Mutating a minibinder against a DUF3853 family protein

The target was a DUF3853 family protein from Weeksellaceae.

Target sequence: MKNIDPKTPIWQLTVEEFVEVSKNLNSEKKYEYGLKGLAKILGCSVSKASEVKSSGILNKAIIQNGNIIIIDKEKALELFGK

Starting binder sequence: SLAKVQEMMMDALHVVKQALEEIAEVKSEKIRARKEAKVYKLIDRLLKRTRRIVRKYPYDDKKMERLVEKAVTDTMLDVMAIVEAPN

This is the structural model for those sequences.
Amino acid sequence: MKNIDPKTPIWQLTVEEFVEVSKNLNSEKKYEYGLKGLAKILGCSVSKASEVKSSGILNKAIIQNGNIIIIDKEKALELFGK
Amino acid sequence: SLAKVQEMMMDALHVVKQALEEIAEVKSEKIRARKEAKVYKLIDRLLKRTRRIVRKYPYDDKKMERLVEKAVTDTMLDVMAIVEAPN
Repeated sequence: MKNIDPKTPIWQLTVEEFVEVSKNLNSEKKYEYGLKGLAKILGCSVSKASEVKSSGILNKAIIQNGNIIIIDKEKALELFGK
Repeated sequence: SLAKVQEMMMDALHVVKQALEEIAEVKSEKIRARKEAKVYKLIDRLLKRTRRIVRKYPYDDKKMERLVEKAVTDTMLDVMAIVEAPN
């Protein structure tokens, strides 16, 4: 398990190996979730985050189905801060 | 290309890591175990689905990438639905 080559194609891993590799990823969060997560990224209130999201400027950074919102932090900051 | 598939699978790894960390903070051991089992099942399905896609379309990069992107996106959304589910 600890000998998993980091270049190993991820789809060739077992479920257990996938989870083990995921635990060893960098601790830096790549995603935030929900309007609360977006507010955290933007450094603003949830109400303001909702307004920014509704404007559509962050659409390319957001994966959403219904109430489930996943935000790519790096891409959202790029789109918003520019 | 297989490099692009690897990038998309890395996205799934990140979401699963964050989901399992959040599930680990759930107070009820029974709820934690149930949610973890569901996440493991989704991972298994993603791995099998991705292997099949790569095997079936080795020379059609656009189709391979589109199908893997769909599989990864579906999995990321389903994993987060488990995390967010009321229990």

All structures and binding changes described here were predicted by computation, not observed in an experiment.

Step 1. With L13I, L47K and L77Y, the complex was predicted to form far less readily, so the starting design remained the running best. The variant could not be placed reliably. Binder Leu47 had lain against target Trp11, Val15 and Phe18, probably a poor place for a charge, but the other two leucines had also been interface residues.

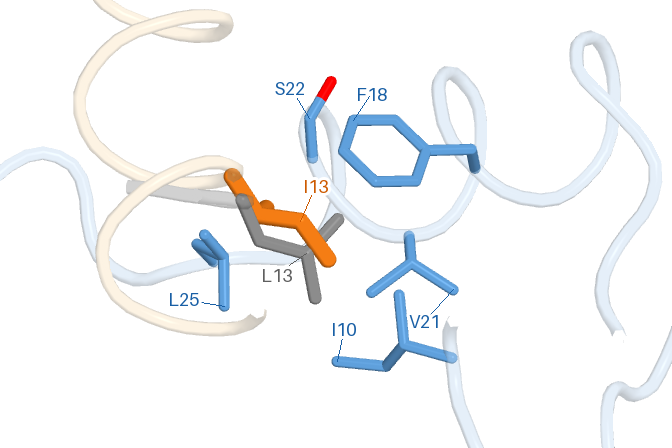
L13I near target Ile10, Phe18, Val21 and Ser22, with the old side chain gray, the new one orange and target residues blue. Throughout, dashed lines are the polar contacts of just the one model drawn; the discussion ignores those that don't recur across predictions.

Step 2. Incorporating L13M and Y40E raised predicted affinity, and both were kept. In binder helix 1, Met13 retained leucine's contacts with target Ile10, Phe18, Val21 and Ser22 and also reached Leu25. In helix 2, Glu40 held target Val15 but lost Val19. The longer, flexible methionine seemed the likelier contributor, though it was not tested alone.

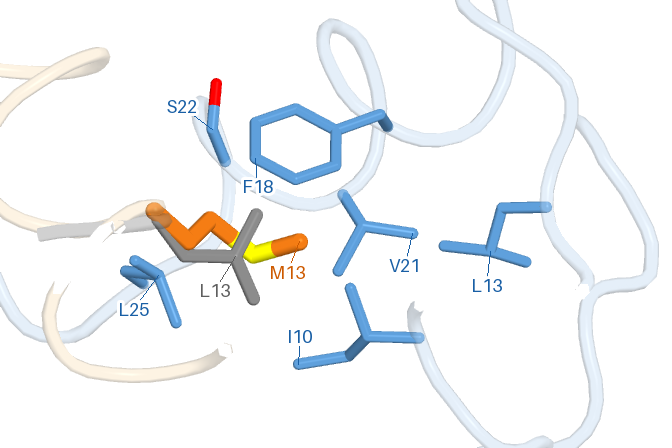
L13M among target Ile10, Phe18, Val21, Ser22 and Leu25.

Step 3. The computed consequence of V15L, E40Y and K41R was stronger binding, and all were carried forward. Binder Leu15 extended from target Tyr31 to Tyr33, the restored Tyr40 recovered target Val19, and binder position 41 made no lasting contact either way. Fuller hydrophobic coverage could explain the gain.

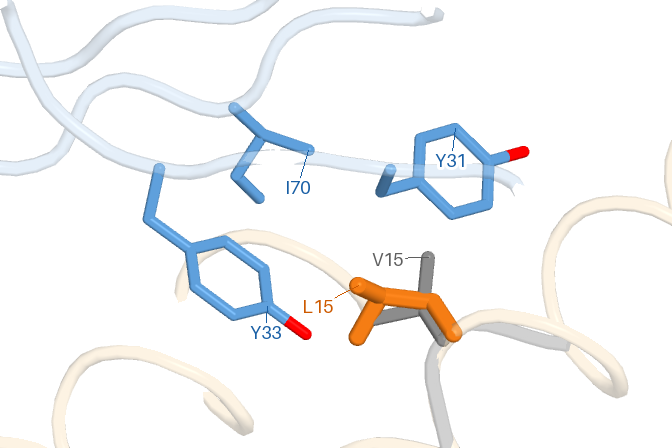
V15L beside target Tyr31, Tyr33 and Ile70.

Step 4. In the modelled complex, the H14R, Y40W and L77I variant bound far less favorably than the running best. Binder Arg14 put a positive charge near target Lys30, whose salt bridge to binder Asp11 disappeared, suggesting an electrostatic cost. In helix 3, Ile77 lost target Gln64 and Ile68, while binder Trp40 added target Glu16.

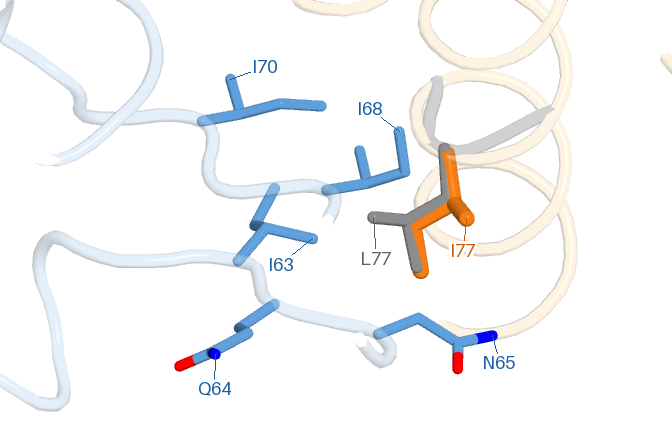
L77I beside target Ile63, Gln64, Asn65 and Ile68.

Step 5. The net prediction for M13F, L15W and Y40V was much poorer binding, and they were dropped. No dependable arrangement emerged to explain why. Rigid rings at binder positions 13 and 15 may have crowded the surfaces around target Phe18 and Tyr31.

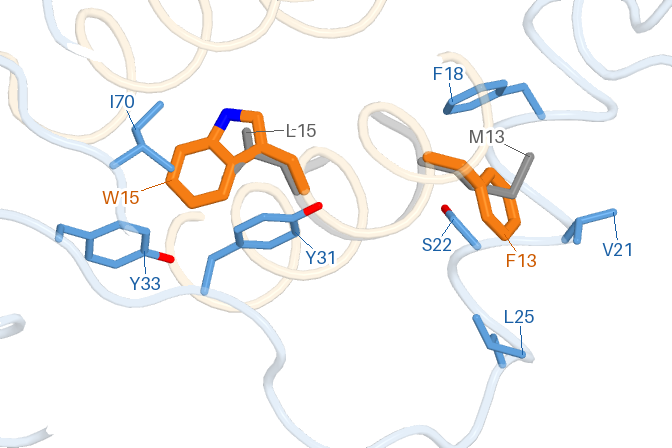
M13F and L15W with target Phe18, Leu25, Tyr31 and Tyr33.

Step 6. According to the model, L2N, Q6N and M80F likely diminished binding sharply, leaving the running best unchanged. The contacts offered little explanation. Binder Asn2 still touched target Trp11, Asn6 kept the hydrogen bond to the target Ile10 backbone, and Phe80 added target Ile68, although binder Leu47 slipped off target Ile10.

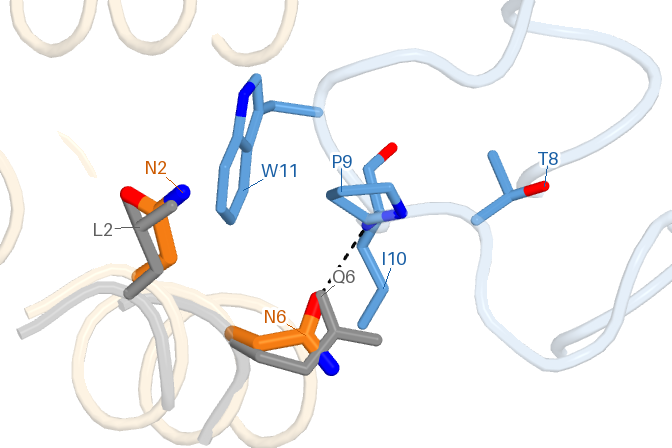
Q6N and L2N near target Thr8, Pro9, Ile10 and Trp11.

Step 7. Upon Q18E, I43V and M64R, the modelled complex formed more readily, giving a new running best. Binder Glu18 kept hydrogen bonds to target Tyr33 and the Lys30 backbone, though here not to the Tyr31 backbone. Its negative charge plausibly suited target Lys29 and Lys30, although no salt bridge appeared. Binder Val43 still met target Val15 and Phe18, and Arg64 had no stable target partner.

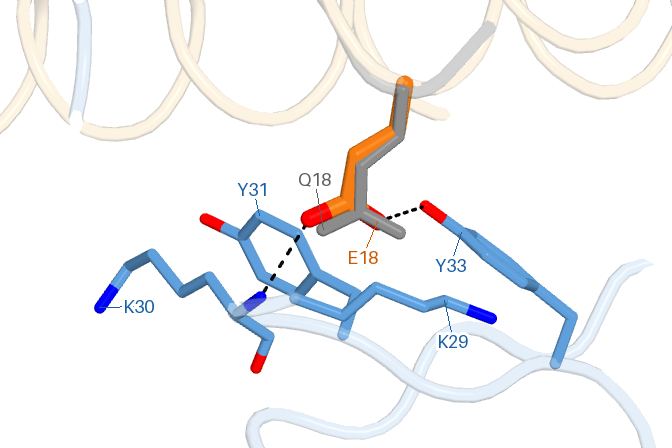
Q18E beside target Lys29, Lys30, Tyr31 and Tyr33.

Step 8. Incorporating M9R, D11E and E18K was predicted to reduce affinity greatly, and none was kept. With no trustworthy placement, the reasons were conjecture. Binder Arg9 brought charge where methionine had covered target Ile10 and Trp11, and binder Lys18 reversed the charge beside target Lys29 and Lys30.

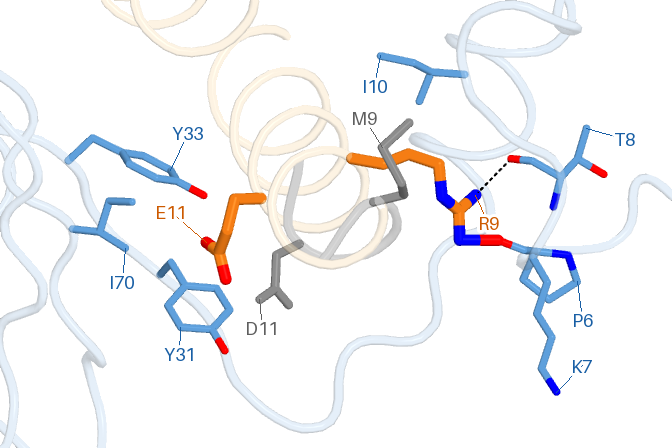
M9R and D11E with target Thr8, Ile10, Tyr31 and Tyr33.

Step 9. The predicted consequence of D44G, R64M and T73K was roughly preserved binding, and the running best stood. Binder Gly44 nearly lost target Val15, Lys73 settled more fully against target Ile63, and binder position 64 remained uninvolved. These changes either mattered little or offset one another.

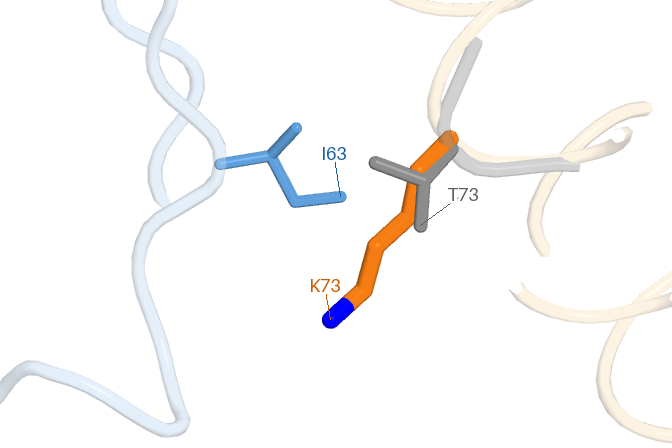
T73K next to target Ile63.

Step 10. In the calculations, the V5Y, M76W and L77Q variant bound far less favorably than the running best. Its position on the target was uncertain. The mutations added bulk where the binder had met target Trp11 and Tyr31, and replaced a leucine against target Ile63 and Ile68 with a polar amide. Any of these could have hurt.

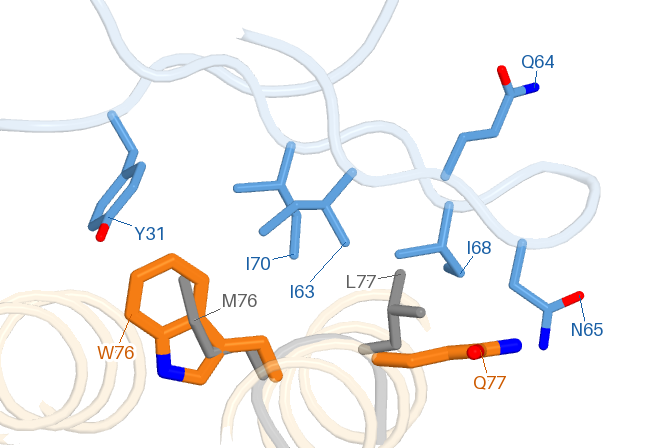
L77Q and M76W, overlaid on the earlier design's pose, with target Tyr31, Ile63 and Ile68.

Step 11. Taken together, L47F, V54L and T73I gave much poorer predicted binding and were set aside. Binder Phe47 exchanged target Val15 for Leu13, Leu54 stayed on target Trp11, and Ile73 leaned on target Ile63. Farther off, binder His14 gained a hydrogen bond to target Ser27, but Asp11 lost its salt bridge to target Lys30. The larger side chains may have shifted the whole binder.

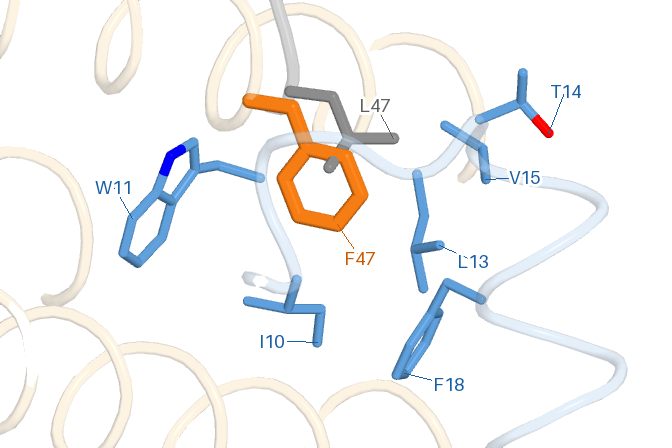
L47F among target Ile10, Trp11, Leu13, Val15 and Phe18.

Step 12. The model indicated that L15P and R51V likely weakened binding severely, and neither was retained. Binder Val51 still touched target Trp11 but could not replace arginine's hydrogen bonds to the target backbone at Trp11 and Leu13. Binder Pro15 lost target Ile70, which leucine by then contacted, and probably strained helix 1.

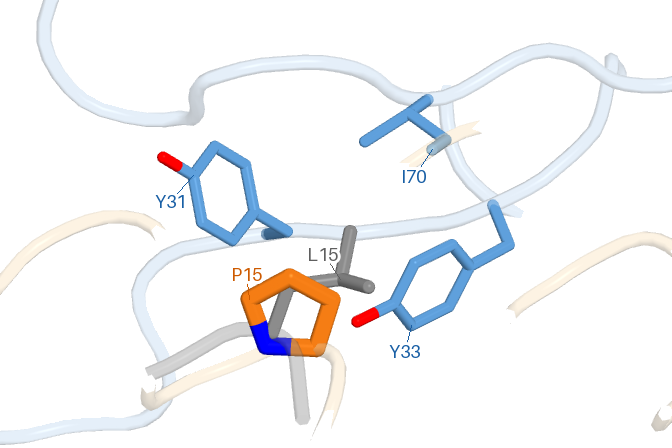
L15P beside target Tyr31, Tyr33 and Ile70.

Step 13. With M10W, E25K and L67G, the complex was computed to form more readily, and this became the running best. Binder Trp10 kept target Ile10 and Leu25 and added Val21, while binder Met76 gained target Ile70. Binder positions 25 and 67 made no persistent target contact, so the broad indole on a hydrophobic patch was the simplest, though unproven, explanation.

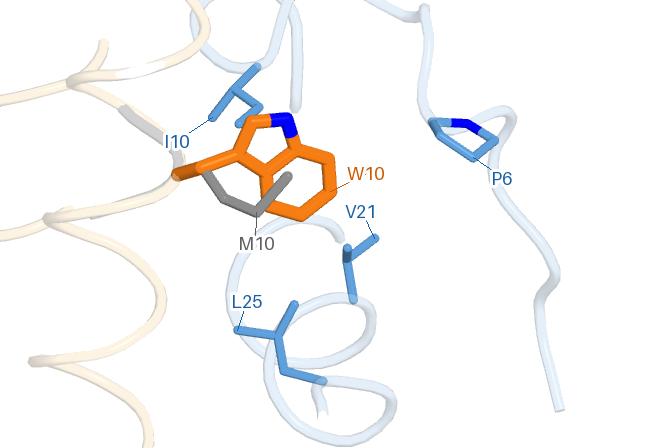
M10W near target Pro6, Ile10, Val21 and Leu25.

Step 14. Introducing H14Q, L15F and D78A cut predicted affinity steeply, and they were discarded. Binder Gln14 gained a hydrogen bond to the target Glu28 backbone, Phe15 added target Tyr33, and Ala78 stayed out of the interface. However, binder Glu18 lost its packing against target Tyr31, and binder Leu77 and Glu84 left target Ile68. Local gains may have spoiled the wider fit.

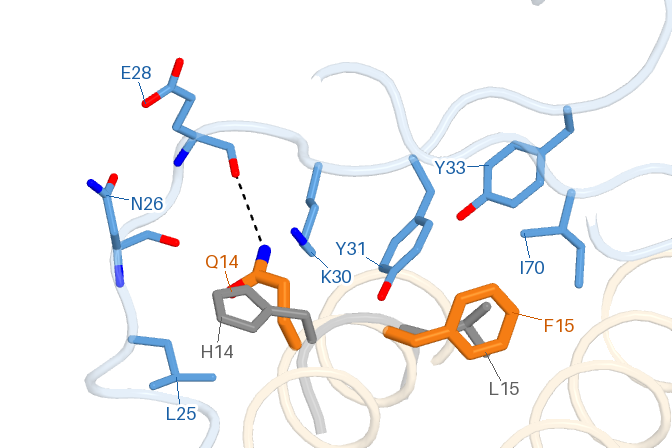
H14Q and L15F with target Leu25, Glu28, Lys30, Tyr31 and Tyr33.

Step 15. The modelled consequence of E18N and R51L was greatly weakened binding, so the running best stayed. Binder Glu18 had been hydrogen-bonded to the target backbone at Lys30 and, once again, Tyr31, but the shorter asparagine kept only the bond to target Tyr33. Binder Leu51 gave up the bond to the target Trp11 backbone. Both losses plausibly contributed.

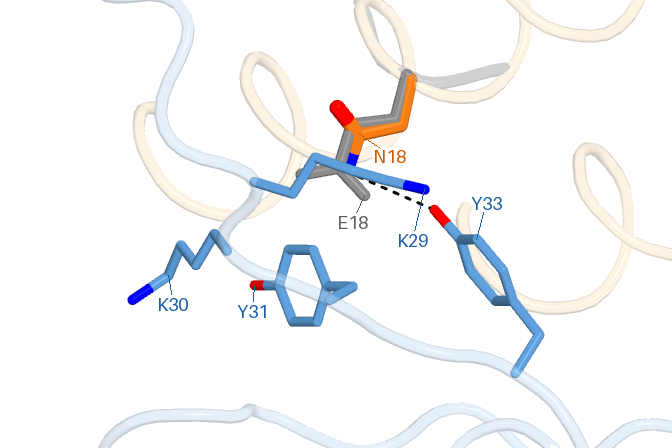
E18N beside target Lys29, Lys30, Tyr31 and Tyr33.

Step 16. As modelled, the L15F, E18I and V54M variant bound far less favorably than the running best. Binder Phe15 and Met54 kept their predecessors' partners, whereas Ile18 merely grazed target Tyr33. An aliphatic side chain cannot supply glutamate's hydrogen bonds, which made that mutation the leading suspect.

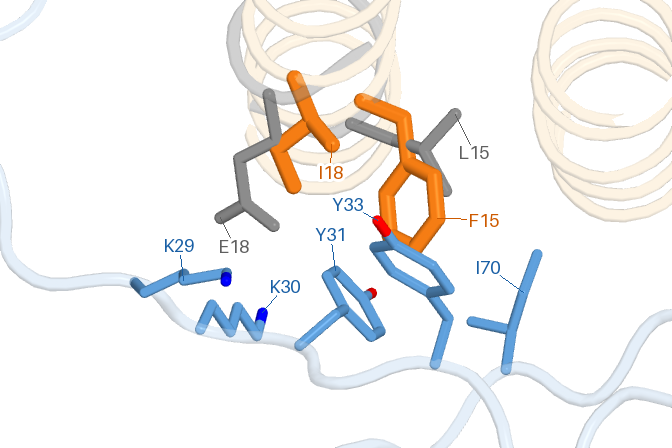
E18I and L15F with target Lys29, Lys30, Tyr31, Tyr33 and Ile70.

Step 17. The overall prediction for M9Y, E18W and Y40W was far poorer binding, and none went forward. Binder Trp18 rested on target Tyr33 without the former hydrogen bonds, and Trp40 kept tyrosine's partners. Binder Tyr9 reached target Phe18, but nearby Gln6 lost target Thr8, Pro9 and Trp11. Extra aromatic surface apparently did not compensate.

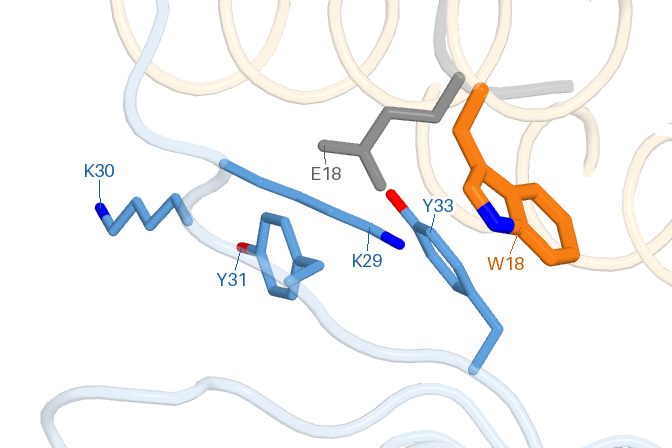
E18W beside target Lys29, Lys30, Tyr31 and Tyr33.

Step 18. By the model's account, Q6N, L15V and V43I likely lowered binding substantially, and they were rejected. Binder Asn6 kept its backbone hydrogen bonds but no longer packed against target Ile10, Val15 lost target Ile70, and Ile43 kept valine's partners. Binder Glu18 also let go of target Tyr31. Shortening the helix 1 side chains probably loosened the fit.

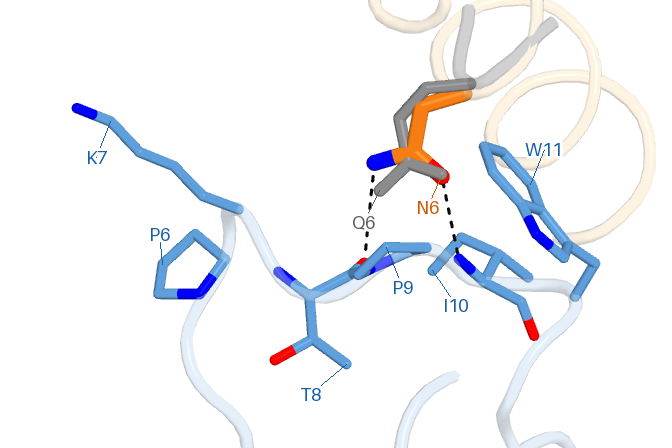
Q6N near target Thr8, Pro9, Ile10 and Trp11.

Step 19. Upon L15F, K35R and M76K, the predicted complex formed far less readily, and the mutations were not kept. Binder Lys76 hydrogen-bonded to target Tyr31 but abandoned Ile63 and Ile70, which presumably preferred an uncharged neighbor. Binder Asp11 also lost its salt bridge. Binder Phe15 added target Tyr33, and Arg35 had no sustained target contact.

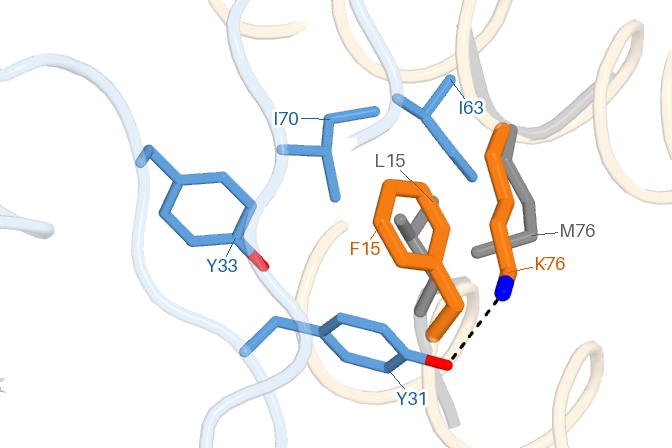
L15F and M76K with target Tyr31, Tyr33, Ile63 and Ile70.

The best design overall came from step 13 and carried M10W, L13M, V15L, Q18E, E25K, K41R, I43V, M64R and L67G. It was predicted to bind far better than the start, with a confidently modelled interface.

Final binder sequence: SLAKVQEMMWDAMHLVKEALEEIAKVKSEKIRARKEAKVYRLVDRLLKRTRRIVRKYPYDDKKRERGVEKAVTDTMLDVMAIVEAPN

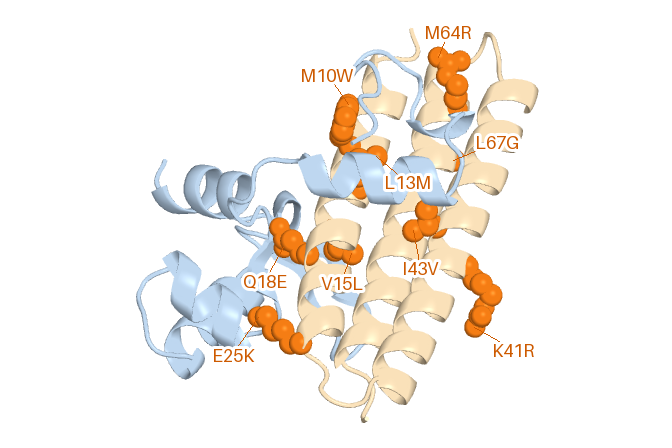
The whole final complex, with the target pale blue, the binder pale orange and side chains that differ from the start as orange spheres.

The predictions favored hydrophobic coverage of the target's helical face, although mutations always came in groups and each positional preference was an inference. Binder Trp10 and the flexible Met13 covered target Ile10, Val21 and Leu25, while binder Val43 and Leu47 met target Val15 and Phe18. Binder Leu2, Val5, Met9 and Val54 surrounded target Trp11. On the target's strands, Tyr31, Tyr33, Ile63, Ile68 and Ile70 suited nonaromatic hydrophobic partners, namely binder Leu15, Met76, Leu77 and Met80.

They also favored polar side chains with the reach to anchor that surface. Binder Gln6 and Arg51 bonded to the target backbone around Ile10 and Trp11, binder Asp11 paired with target Lys30, and binder Glu18 engaged target Tyr33 and the adjacent backbone. The changes to avoid were those found in the disfavored combinations: positive charge at binder positions 9, 14, 18, 47 or 76, an aromatic ring or proline at 15, a shorter side chain at 6, replacement of Leu77, and loss of the hydrogen bonds at 18 or 51.